# A minibinder against a thioredoxin family protein

The target is a thioredoxin family protein from a Rhodocyclaceae bacterium.

Target sequence: MTTDYTPDAIDQALIDAAAGPLLLDFGTNWCGWCRSARPLVDEIVAAHPLLRHVRIEDGPGRRLGRRYRVRHWPTLVLLSGGEERARVVRPGARDDLAPLLAHLDSQPE

Starting binder sequence: SYERRLQAAVASLALRAHALLQRMKARGNRRVVRMVQQFQDAANETMMNYNRGRITPRQLEGRAARLDRLLRRIERAAQ

All structures and effects on binding described here come from computational prediction, and none is a laboratory measurement.

## Contacts with the target's loops

When the binder's alanine 14 is changed to leucine, binding is predicted to weaken sharply. Ala14, in the first helix, rests against the target's Trp30, whereas the variant has no reliable placement on the target. A methyl group may be all that fits beside this indole ring. The starting sequence remains the working design.

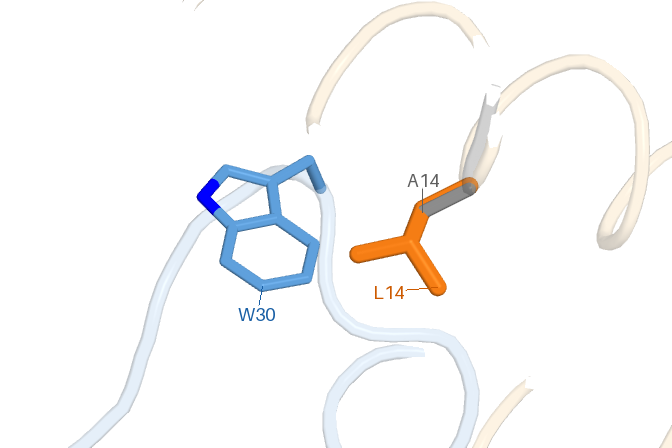
Alanine 14 to leucine, overlaid on the earlier pose beside target Trp30, with the old side chain gray, the new one orange and the target blue. These views use one predicted model apiece and draw its polar contacts as dashes; the text goes by what most predictions agree on, which may be fewer bonds.

Put simply, changing asparagine 44 to aspartate should make the binder stick far less tightly. Asn44, in the second helix, lies against the target's Trp73; with aspartate, the complex becomes uncertain. The two side chains are nearly the same shape, so the likely cost is burying a negative charge beside an aromatic ring.

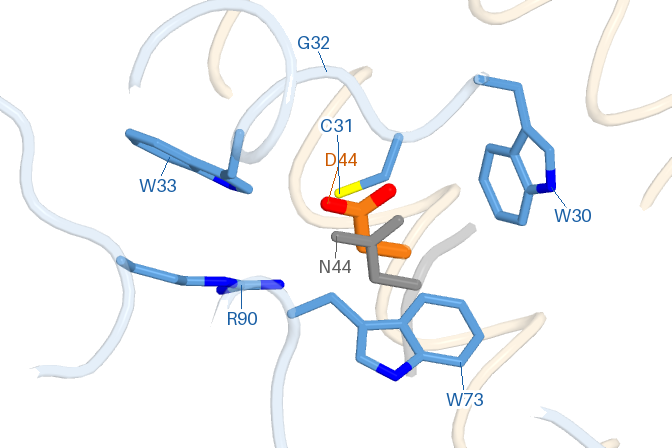
Asparagine 44 to aspartate, with target Trp30, Trp33, Trp73 and Arg90.

The arginine 52 to methionine variant has a much lower predicted affinity than the working design. Arg52, in the second helix, forms a salt bridge with the target's Asp58, hydrogen-bonds to the backbone of Val70 and touches Arg66. Methionine can make neither polar link, and no dependable pose emerges. Those links apparently outweigh any repulsion from Arg66.

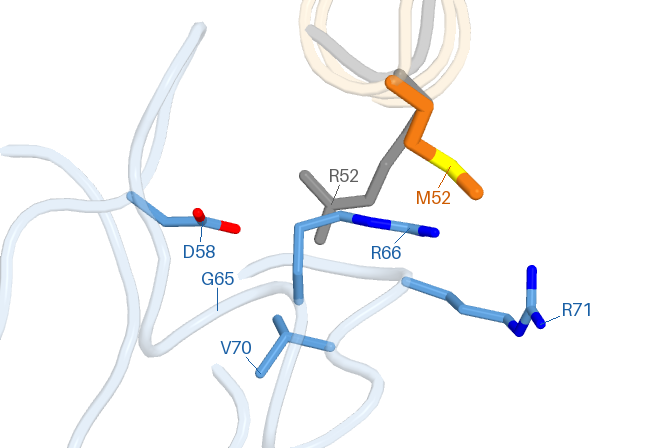
Arginine 52 to methionine, with target Asp58, Arg66 and Val70.

## The surface around Trp30 and Arg35

Leucine 15 to phenylalanine raises the prospect of a large loss of affinity. The first helix's Leu15 contacts the target's Trp30 and Arg35, but the variant finds no convincing arrangement. Phenylalanine is also hydrophobic, which suggests that its larger, rigid shape is the difficulty.

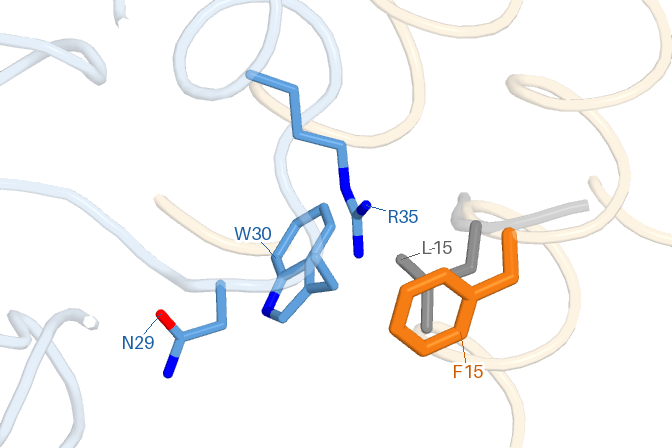
Leucine 15 to phenylalanine, with target Asn29, Trp30 and Arg35.

For leucine 15 to tyrosine, the predicted outcome is a steep drop in affinity. Leucine's contacts with Trp30 and Arg35 again give way to an uncertain complex. Adding a hydroxyl does not rescue the ring, consistent with a space too tight for either aromatic residue.

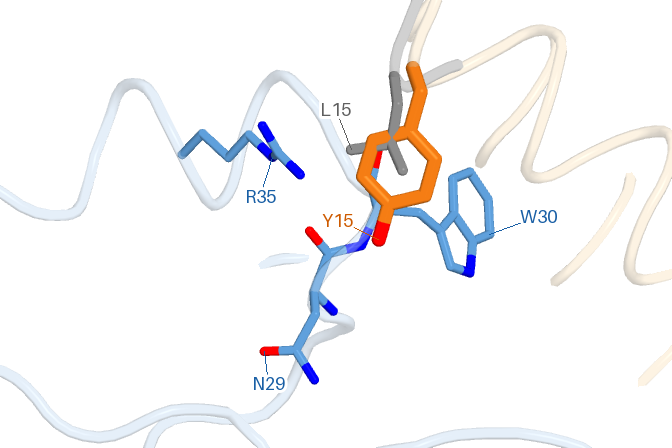
Leucine 15 to tyrosine, with target Asn29, Trp30 and Arg35.

With methionine 47 changed to tyrosine, the hold on the target is expected to weaken greatly. From the second helix, Met47 touches both Trp30 and Trp73 of the target, while the tyrosine variant cannot be placed with confidence. A flexible, nonpolar chain can probably adapt to two indoles in a way that a stiff ring cannot.

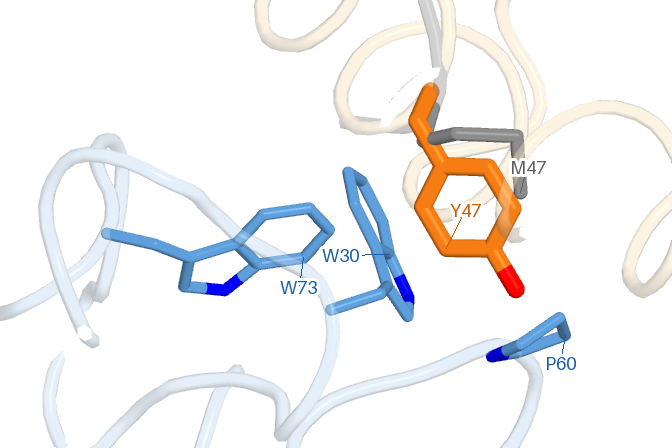
Methionine 47 to tyrosine, overlaid on the earlier pose with target Trp30, Pro60 and Trp73.

## Trp33, Trp30 and their surroundings

In plain terms, glutamine 37 to methionine gives a binder predicted to hold much more loosely. Gln37, in the second helix, leans on the target's Trp33, and the replacement leaves the pose unresolved. Methionine ordinarily suits a tryptophan neighbor, so this contact alone does not explain the loss.

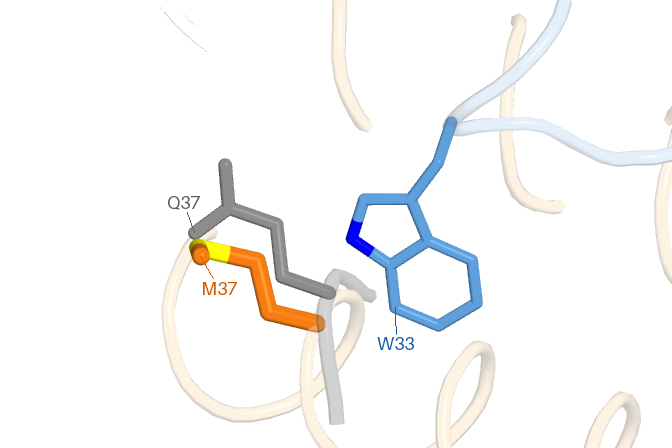
Glutamine 37 to methionine, beside target Trp33.

The alanine 14 to isoleucine variant appears, in the model, to have far lower affinity than the working design. The binder adopts a different pose, in which Ile14 meets the target's Ala98 and Ala102 instead of Trp30. Together with the leucine result, this suggests that the original arrangement has no room for a bulky residue here.

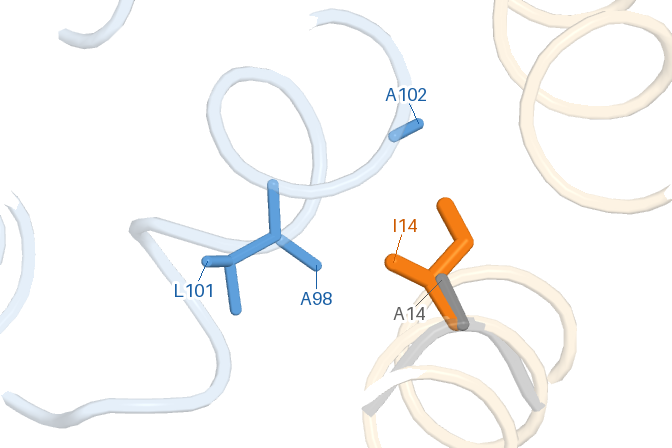
Alanine 14 to isoleucine, with the binders overlaid near target Ala98, Leu101 and Ala102.

Alanine 11 to glycine signals a possible large loss of affinity. Ala11, about a helical turn from Ala14, also touches the target's Trp30, and the variant has no well-defined docking position. Glycine removes the contacting methyl group and tends to loosen helices; either effect could contribute.

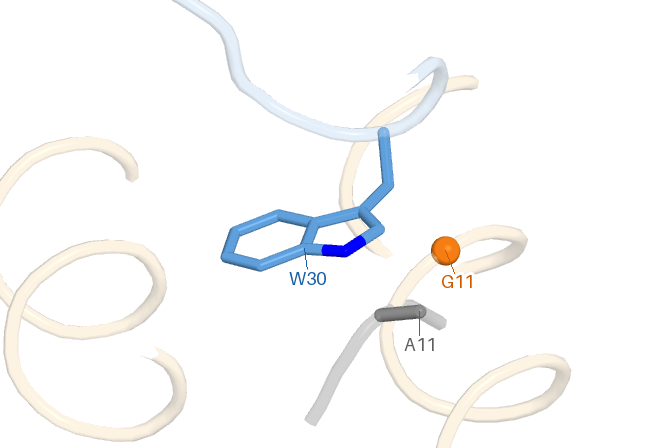
Alanine 11 to glycine, beside target Trp30.

For glutamine 7 to arginine, the prediction is much weaker binding. Gln7, early in the first helix, only grazes the target's Pro60, yet the variant yields no trustworthy complex. So faint a contact offers little explanation, although extra positive charge could be unwelcome near an arginine-rich target.

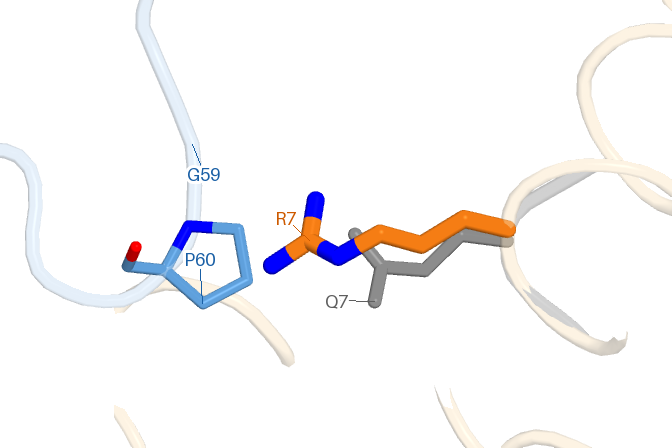
Glutamine 7 to arginine, overlaid on the earlier pose with target Gly59 and Pro60.

When methionine 47 is changed to lysine, binding should weaken considerably. Methionine's packing against the target's Trp30 and Trp73 is replaced by an uncertain pose. Lysine is flexible too, but its charged tip is costly to bury. Taken with tyrosine, it implies that this site needs both pliability and nonpolar character.

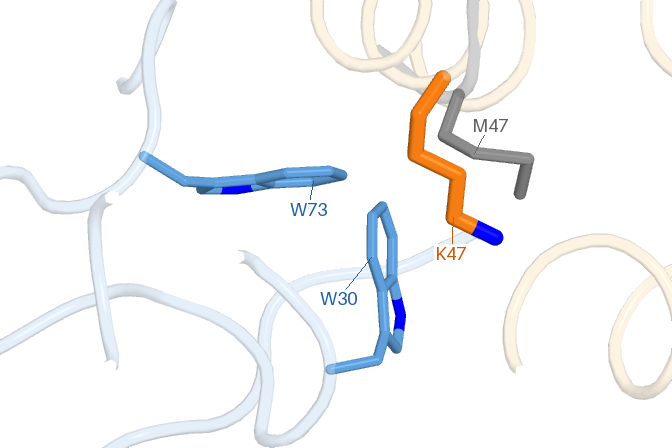
Methionine 47 to lysine, overlaid on the earlier pose with target Trp30 and Trp73.

Simply put, aspartate 41 to glutamine is expected to loosen the binder's grip severely. Asp41, in the second helix, both packs against and hydrogen-bonds to the target's Trp33, and forms a salt bridge with Arg90. The variant has no secure placement, plausibly because glutamine is neutral and too long to reproduce that geometry.

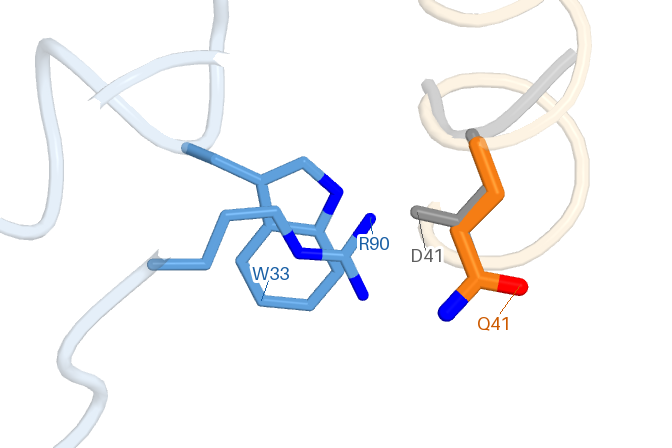
Aspartate 41 to glutamine, overlaid on the earlier pose with target Trp33 and Arg90.

The glutamine 37 to glutamate variant seems, by computation, to bind far more weakly than the working design. Glutamate keeps the shape that lies against the target's Trp33, but no reliable complex results. Since both a charged and a nonpolar replacement fare poorly, the neutral amide itself may matter.

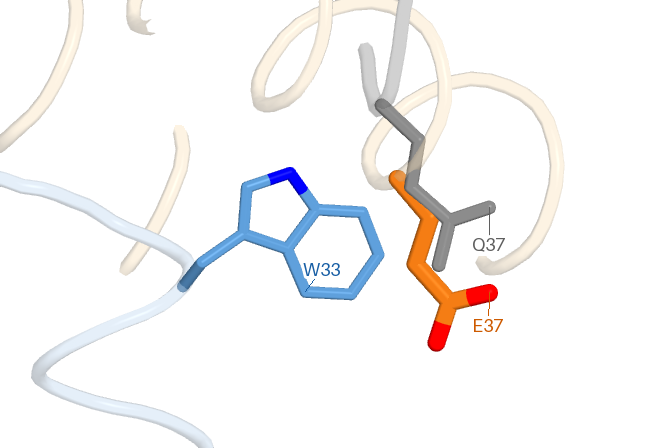
Glutamine 37 to glutamate, beside target Trp33.

Alanine 43 to phenylalanine points to a probable heavy loss of affinity. Ala43, in the second helix, just brushes the target's Trp30, and with phenylalanine the binder's position is undetermined. A light contact need not mean spare room: the ring may crowd Trp30 or the binder's own helices. None of the replacements so far is kept.

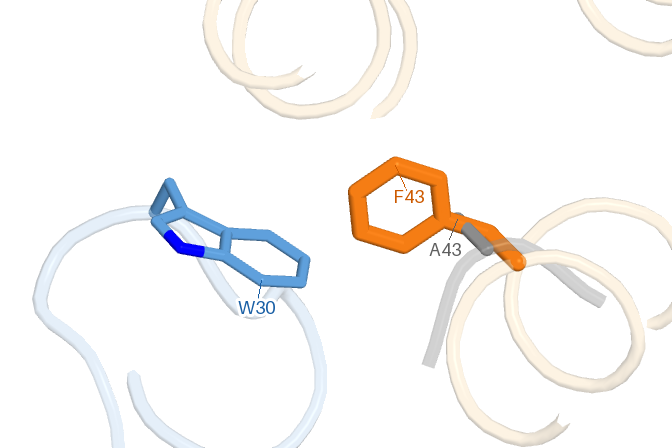
Alanine 43 to phenylalanine, overlaid on the earlier pose beside target Trp30.

For alanine 11 to valine, the predicted outcome is a gain of affinity. Val11 contacts the target's Trp30, as alanine does, and its additional methyl groups probably cover the indole more fully. This fits the glycine result, in which removing the side chain is costly. The variant becomes the working design, and Val11 is carried forward.

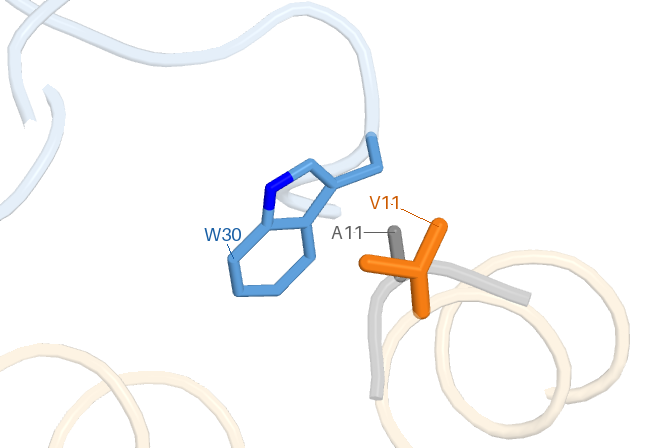
Alanine 11 to valine, beside target Trp30.

## The helix bearing Gly32 and Arg35, and nearby tryptophans

When histidine 18 is changed to leucine, binding is predicted to fall far below that of the working design. His18, in the first helix, lies against the target's Arg35, whereas the variant has no credible pose. A flat ring may suit the arginine better than a branched aliphatic chain does. The replacement is dropped.

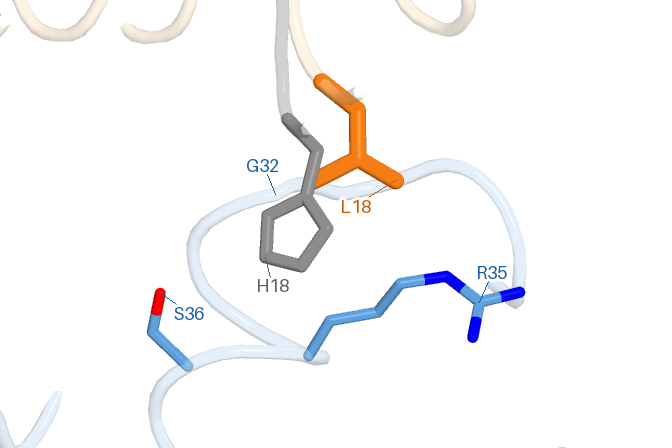
Histidine 18 to leucine, with target Gly32, Arg35 and Ser36.

Put plainly, leucine 15 to glutamate should make the binder stick less tightly. In the working design, Leu15 packs against the target's Trp30; Glu15 trades that contact for a salt bridge with Arg35. The exposed ion pair apparently does not repay the lost hydrophobic packing. Leucine stays, having outperformed both aromatic residues and an acid.

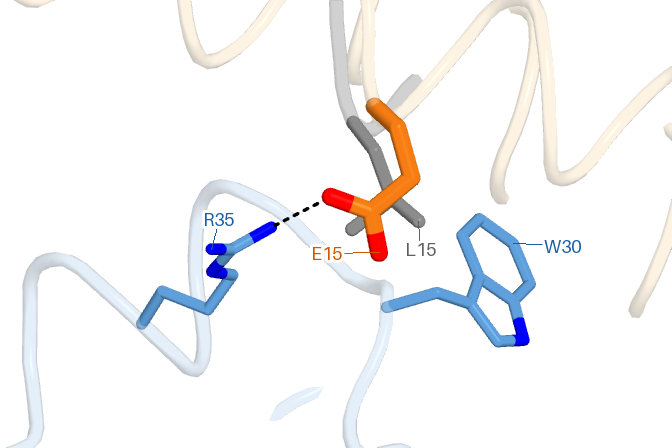
Leucine 15 to glutamate, with target Trp30 and Arg35.

The asparagine 44 to valine variant has a much lower modelled affinity than the working design. Asn44 at this stage touches the target's Cys31 as well as Trp73, and valine leaves the complex poorly defined. Alongside aspartate, this suggests a preference for a small, polar but uncharged side chain, so asparagine is retained.

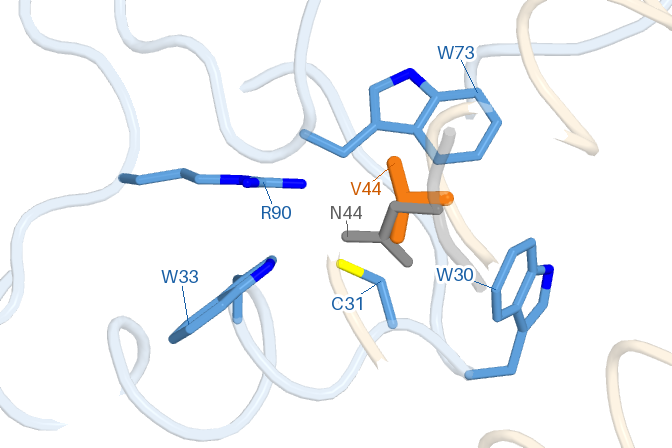
Asparagine 44 to valine, with target Cys31, Trp73 and neighboring residues.

Histidine 18 to phenylalanine signals a likely gain of affinity. Phe18 keeps histidine's contact with the target's Arg35 and also reaches Gly32, while the binder's Gln40 gains a contact with Trp33. An aromatic face can lie against arginine and over the backbone that glycine leaves exposed. Given the leucine result, ring shape seems to matter more than hydrophobicity alone. This replacement is kept.

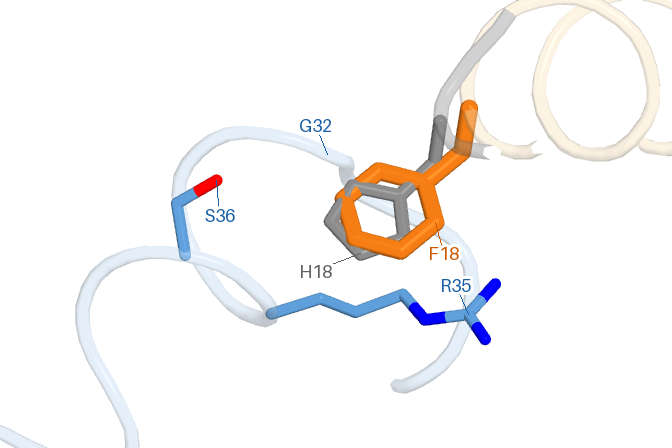
Histidine 18 to phenylalanine, with target Gly32, Arg35 and Ser36.

## The interface as a whole

The best design combines alanine 11 to valine with histidine 18 to phenylalanine. It is predicted to bind better than the starting design, with a confidently modelled interface.

Final binder sequence: SYERRLQAAVVSLALRAFALLQRMKARGNRRVVRMVQQFQDAANETMMNYNRGRITPRQLEGRAARLDRLLRRIERAAQ

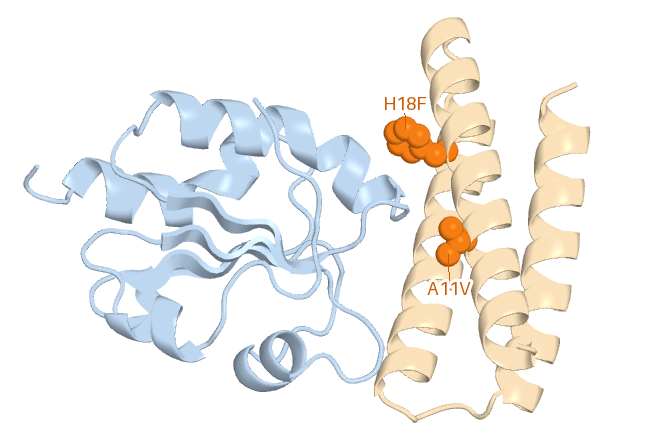
The final complex, with the target pale blue, the binder pale orange and the changed side chains as orange spheres.

The predictions favor close, nonpolar packing around the target's Trp30: valine at binder position 11, alanine at 14, leucine at 15 and methionine at 47, which also meets Trp73. They favor an aromatic ring at 18, against the target's Gly32 and Arg35, and neutral amides at 37 and 44, against Trp33 and Trp73 respectively.

The preferred polar anchors are the binder's Asp41, paired with the target's Trp33 and Arg90, and its Arg52, paired with Asp58 and the Val70 backbone. The binder's Gln40, Met48 and Asn51 also make contacts, but their preferences are untested.

The predictions argue against bulk at binder positions 14 and 43, aromatic rings at 15 and 47, glycine at 11, leucine at 18 and arginine at 7. They also disfavor nonpolar substitutes for the two amides, removal of either anchor, and new charges at 15, 37, 44 or 47, even when a salt bridge results.